Q: The target is the molybdopterin synthase sulfur carrier subunit from Alphaproteobacteria.

Target sequence: MTRLLYFGKLADIAGGRMREIPAPDHVETISDLIAHIGEADAVLAAALADETVRYAVNEEIVSREAAISNTDEVAFLPPVSGG

Starting minibinder: SMEEYLRAIDRALRALAPYIDDAEVLEYDRFLRNLAVYIRYWMSQGVTEEEAADILNDALEVIEEAKRAVERARRRR

Here is the predicted structure of the unmutated complex.
């Protein structure tokens, strides 16, 4: 199971702060993961794909091309507001 | 300062540590660690406390929720 952490307004859109999902073998990167999430929730996937969103895998800030596995923890971090 | 928020997160993580075998406490441990990562990242990008206010307020809310989770875990023991 891949652990998904949603922060700030992304948690509101996702309906919770944490989810665990099985990820199919073809889900190899964060970009793949977002597309997979979009199969069930297109609104959430669009929010996660926004260019201002940042990603962390196992507590390390990464790009959406970063590799992931089913044992990883993926955090979706919203943009800063204001200024 | 943003460093004050990181110190508050660090204090909260130390308070969680004795109860890390509790599933709810473990979830908050994961959230707080990722909030610290995010705060450090934004500091490295030159983001000001004002620009990050929403995220920093979220961190304070998570810290308070984590304290309540510790109290619940204590009662379960």
């Amino acid at each position: 199971m891949t652990r998904l952490l949603y922060f700030g307004k992304l948690a509101d859109i996702a309906g919770g702060r944490m989810r665990e999902i099985p990820a199919p073998d073809h889900v190899e990167t964060i970009s793949d993961l977002i597309a997979h999430i979009g199969e069930a929730d297109a609104v959430l996937a669009a929010a996660l794909a926004d260019e201002t969103v940042r990603y962390a895998v196992n507590e390390e800030i990464v790009s959406r091309e970063a590799a992931i596995s089913n044992t990883d923890e993926v955090a979706f971090l919203p943009p800063v507001s204001g200024g | 300062s943003m460093e004050e928020y990181l110190r508050a997160i660090d204090r909260a993580l130390r308070a969680l540590a004795p109860y890390i075998d509790d599933a709810e406490v473990l979830e908050y441990d994961r959230f707080l660690r990722n909030l610290a990562v995010y705060i450090r990242y934004w500091m490295s990008q030159g983001v000001t406390e004002e620009e990050a206010a929403d995220i920093l307020n979220d961190a304070l809310e998570v810290i308070e929720e984590a304290k309540r989770a510790v109290e619940r875990a204590r009662r379960r023991r």

All structures and binding outcomes here are computed predictions, not measurements.

If built, would a candidate with Tyr41Leu and Glu65Arg beat the starting binder?

A: Probably not; they are predicted to be even, so the start remains the incumbent. On binder helix 2, leucine keeps tyrosine's contact with target Ile61 but loses its hydrogen bond and packing with Arg54. On helix 3, arginine turns a salt bridge with target Arg17 into a meeting of like charges. The contacts don't explain why this is tolerated.

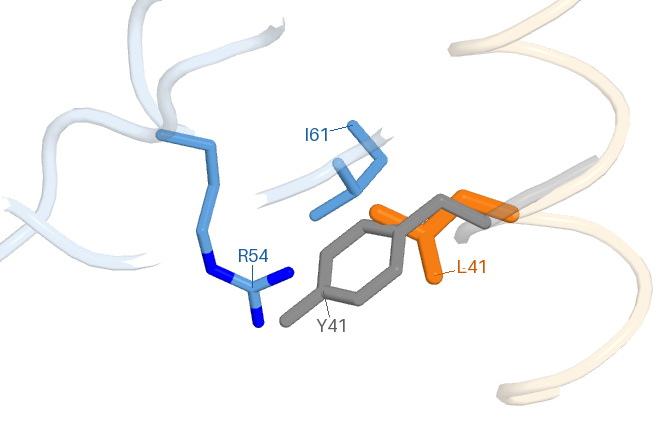
Tyr41Leu beside target Arg54 and Ile61, with the old side chain gray, the new one orange and target residues blue. These views use one predicted model apiece and draw its polar contacts as dashes; only those that persist from model to model count as bonds in the text.

Q: Is Tyr38Lys harmful or helpful?

A: Harmful, the prediction says. Like tyrosine, this helix 2 lysine lies against target Leu77 and Pro78 and hydrogen-bonds to the Pro78 backbone. A charged side chain may simply suit this nonpolar patch less well.

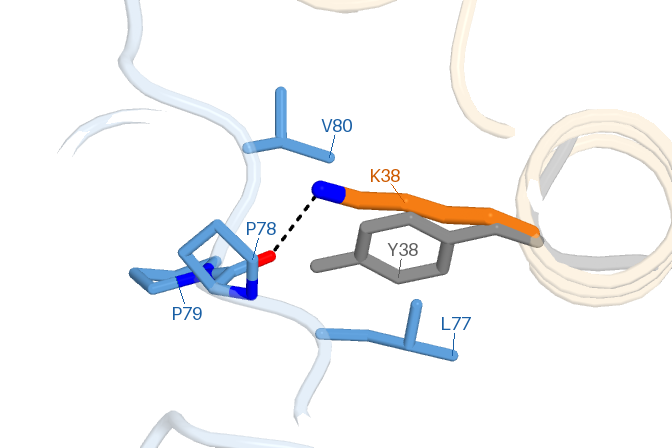
Tyr38Lys with target Leu77, Pro78, Pro79 and Val80.

Q: Evaluate Tyr41Trp: better binder, worse binder, or equivalent?

A: Equivalent, as modelled. Tryptophan still touches target Arg54 and Ile61 but gives up the hydrogen bond to Arg54. Leucine also lacks that bond, which suggests it contributes little.

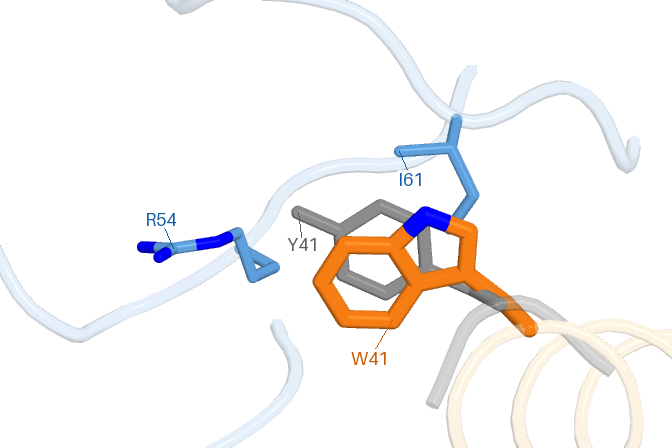
Tyr41Trp with target Arg54 and Ile61.

Q: Would an Ile55Met candidate bind better than the incumbent?

A: Probably not; a tie is expected. Either side chain reaches from helix 3 to target Val80, so one nonpolar contact replaces another.

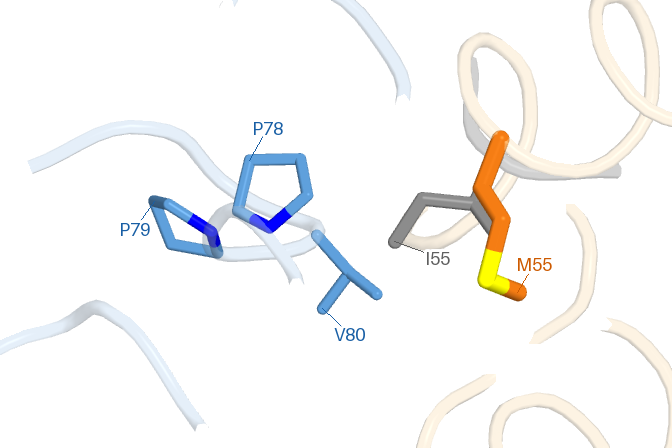
Ile55Met near target Pro78, Pro79 and Val80.

Q: Does Asp58Glu hurt or help?

A: It is predicted to help, and this candidate becomes the incumbent. Aspartate on helix 3 forms a salt bridge with target Arg17, whereas glutamate hydrogen-bonds to the backbone of Gly8, in a target loop. Its extra methylene probably supplies the reach.

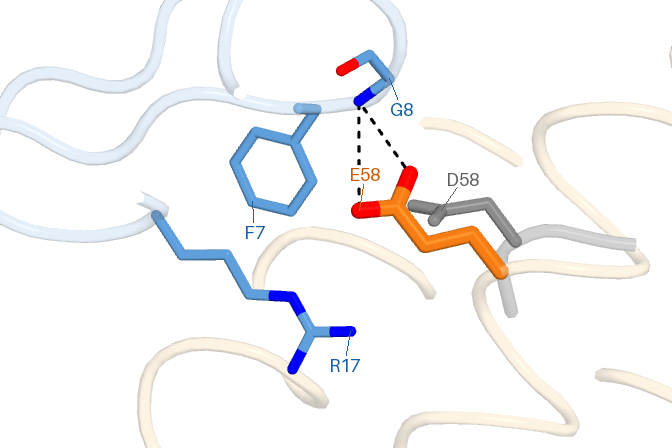
Asp58Glu with target Phe7, Gly8 and Arg17.

Q: How does Glu58Thr compare: better, worse, or equivalent?

A: Worse in predicted binding, so Glu58 stays. Threonine loses the bond to target Gly8 and finds no lasting partner. Short and uncharged, it seems unable to replace either glutamate's backbone bond or aspartate's salt bridge.

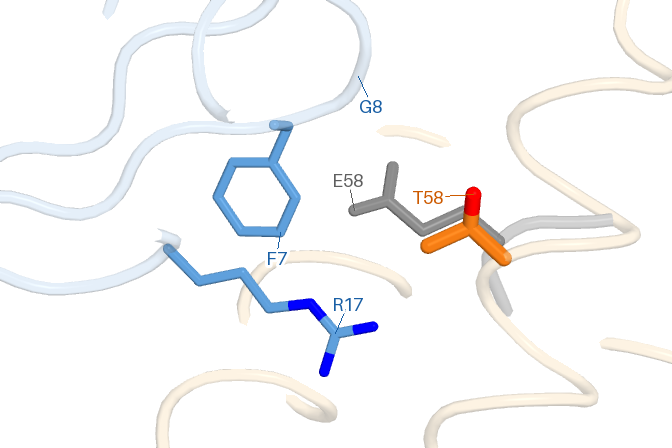
Glu58Thr with target Phe7, Gly8 and Arg17.

Q: Assuming Phe31Ile were built, would it beat the incumbent?

A: Most likely, yes, by the prediction, and it is carried forward. On helix 2, phenylalanine touches target Tyr6, Phe7 and Arg17; isoleucine keeps Phe7 and Arg17. Meanwhile target Arg17 gains a salt bridge with binder Glu58 and packing with binder Val62, and binder Tyr38 meets target Phe7. The smaller side chain may let its neighbours settle against the target.

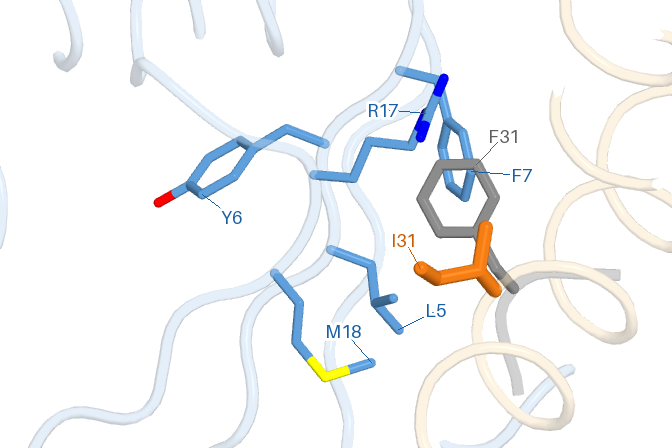
Phe31Ile among target Leu5, Tyr6, Phe7, Arg17 and Met18.

Q: Is Asn34His harmful or helpful?

A: Harmful, as computed. Asparagine on helix 2 rests against Leu5, Phe7 and Ala75 on the target's strands and hydrogen-bonds to Glu73. Histidine keeps that packing and also touches target Glu59 and Glu73, but its hydrogen bond goes to the Glu59 backbone. A rigid polar ring may fit this partly nonpolar site poorly, despite its wider contact.

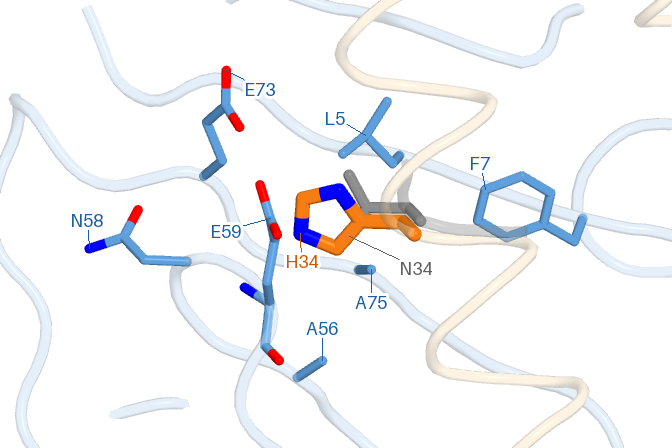
Asn34His among target Leu5, Phe7, Glu59, Glu73 and Ala75.

Q: Evaluate Val62Ile: better, worse, or equivalent?

A: Equivalent in the prediction, so valine stays. Both helix 3 side chains lean on target Arg17, and the added carbon finds no new partner.

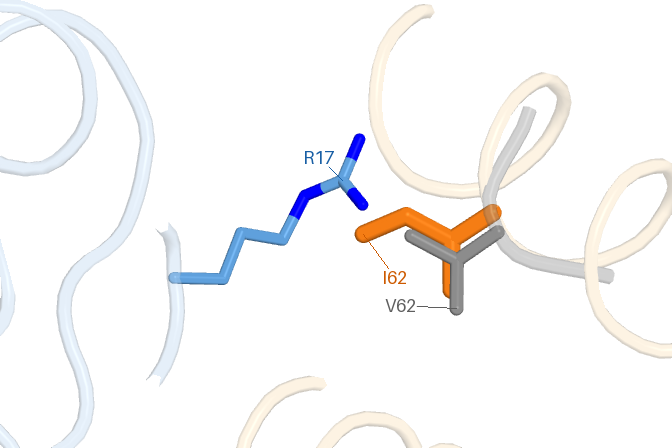
Val62Ile beside target Arg17.

Q: Would a candidate with Glu51Asn outdo the incumbent?

A: Probably not; their modelled binding is level. Glutamate, early in helix 3, only grazes target Val80 and Ser81. With asparagine, the binder backbone hydrogen-bonds to the backbone of target Ser81 and Gly82. These lie in the target's tail, whose likely flexibility may limit the gain.

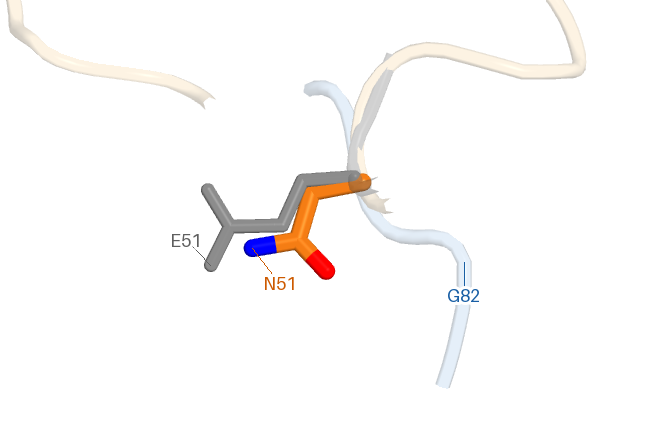
Glu51Asn beside target Gly82.

Q: Is Glu51Asp helpful or harmful?

A: Neither, going by the prediction, so Glu51 remains. Aspartate replaces the glancing contacts with a main-chain hydrogen bond to target Ser81 and packing against Gly82. Closer contact with the tail again seems to add little.

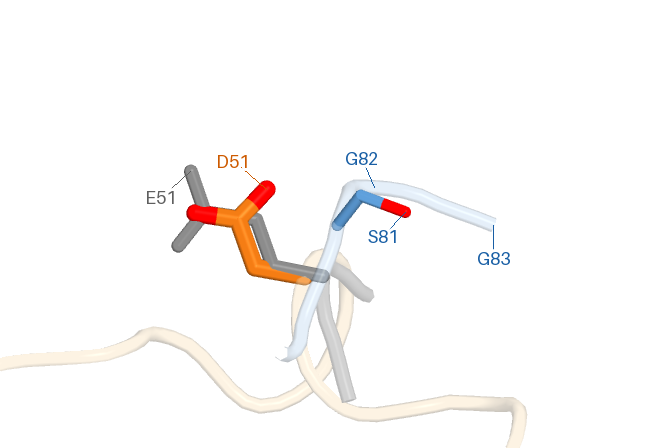
Glu51Asp with target Ser81, Gly82 and Gly83.

Q: Does Ile31Trp make a better, worse, or equivalent binder?

A: A far worse one, as predicted. Tryptophan still touches target Phe7 and Arg17, but Arg17 loses its salt bridge with binder Glu58 and its packing with binder Val62. The bulky ring plausibly disrupts the arrangement that isoleucine allows.

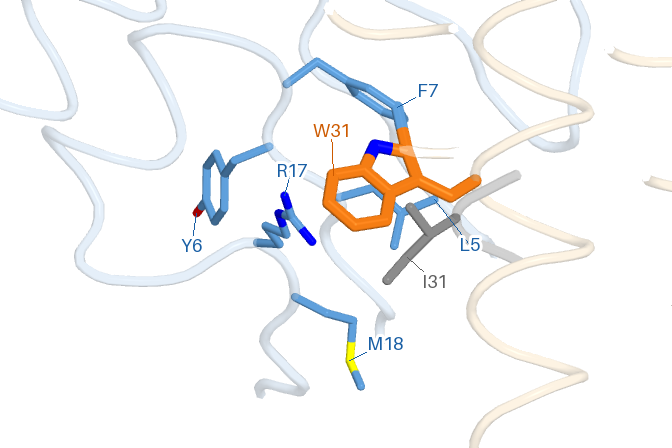
Ile31Trp among target Leu5, Tyr6, Phe7, Arg17 and Met18.

Q: If Glu27Ala were built, would it beat the incumbent?

A: Most likely, yes; its predicted binding is better, and it takes over. Alanine on helix 2 retains glutamate's contact with target Met18, while binder Arg30 gains a salt bridge with target Glu59 and packing against Glu73. Removing a negative charge one helical turn away may free Arg30 to engage those acidic residues.

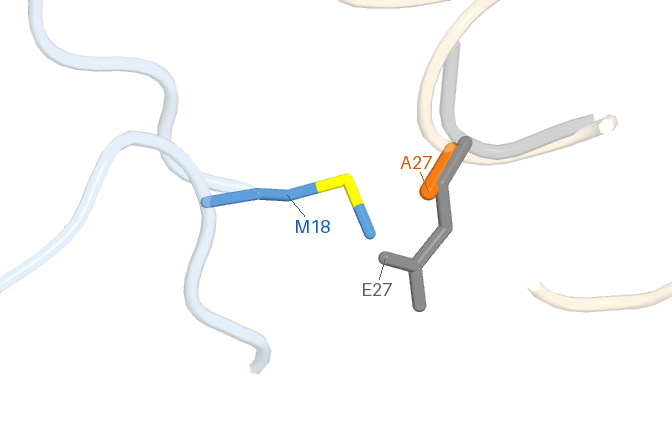
Glu27Ala beside target Met18.

Q: Does Trp42Phe hurt or help?

A: Neither, as modelled, so tryptophan stays. It covers target Pro79 and Val80 from helix 2, while phenylalanine reaches only Val80. The smaller ring appears sufficient.

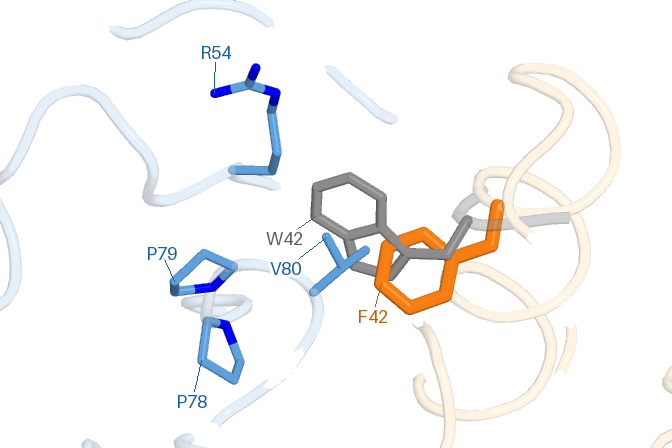
Trp42Phe with target Arg54, Pro78, Pro79 and Val80.

Q: Evaluate Glu51Asn on the present incumbent: better, worse, or equivalent?

A: Equivalent in computed binding, and it is not kept. In this background glutamate and asparagine both touch target Gly82, suggesting that the charge matters little here.

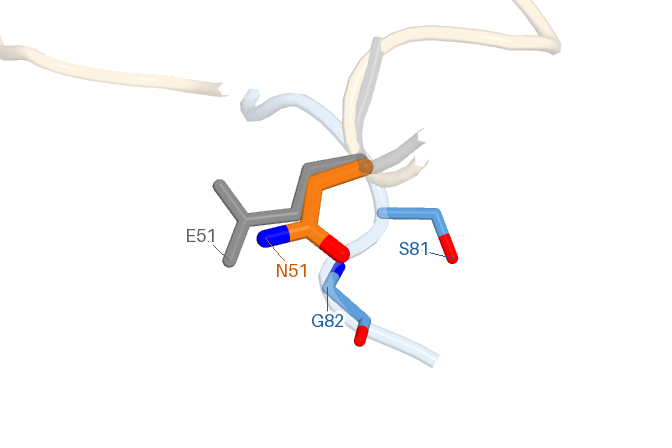
Glu51Asn with target Ser81 and Gly82.

Q: Would an Ile31Phe candidate bind better than the incumbent?

A: Probably not; it is predicted to fall far short. Phenylalanine regains target Tyr6 alongside Phe7 and Arg17, but binder Val62 parts from Arg17, as it does with tryptophan. An aromatic ring here seems to cost more nearby than it gains directly.

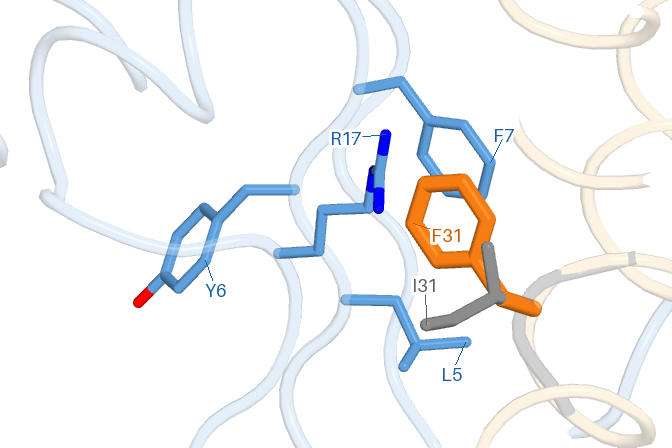
Ile31Phe among target Leu5, Tyr6, Phe7 and Arg17.

Q: Are Asn34Met and Tyr38Ile together harmful or helpful?

A: Helpful, the prediction indicates, and both are kept. Methionine gives up the hydrogen bond to target Glu73, retains Leu5, Phe7 and Ala75, and adds Ala56 and Glu59. Isoleucine holds on to target Phe7 and Leu77 but loses tyrosine's packing and hydrogen bond with Pro78. Nonpolar side chains may suit this largely hydrophobic face, though neither replacement can be credited separately.

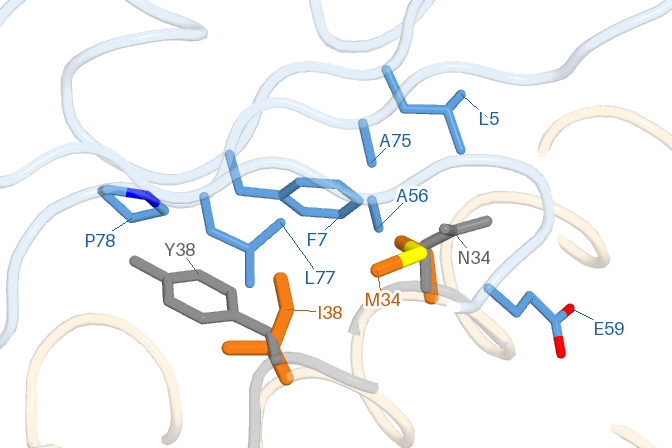
Asn34Met and Tyr38Ile among target Leu5, Phe7, Ala56, Glu59, Ala75, Leu77 and Pro78.

Q: Which candidate ranks highest overall?

A: The one carrying Glu27Ala, Phe31Ile, Asn34Met, Tyr38Ile and Asp58Glu. It is predicted to bind far better than the start, with a confidently modelled interface.

Its sequence: SMEEYLRAIDRALRALAPYIDDAEVLAYDRILRMLAVIIRYWMSQGVTEEEAADILNEALEVIEEAKRAVERARRRR

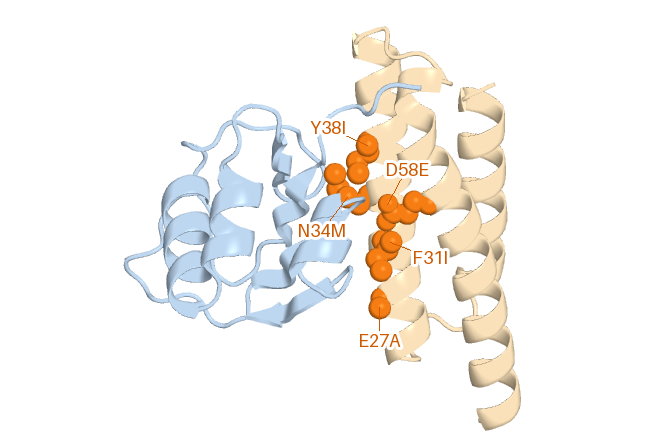
The whole final complex, with the target pale blue, the binder pale orange and side chains that differ from the start as orange spheres.

Q: What does this target want from a binder?

A: The predictions favor a nonpolar centre on helix 2, with binder Met34, Leu35 and Ile38 covering the target's strands around Phe7. Beside it, binder Trp42 and Val47 meet target Val80, and phenylalanine serves about equally at 42.

Around target Arg17, they favor a compact isoleucine at binder position 31, valine or isoleucine at 62, and a glutamate at 58 that also reaches the target's Gly8 backbone. Alanine is preferred to glutamate at 27, perhaps because it helps binder Arg30 engage target Glu59 and Glu73. Binder positions 41, 51 and 55 tolerate the replacements tried.

Above all, the predictions disfavor aromatic bulk at binder position 31, and they also count against histidine at 34, lysine at 38 and threonine at 58.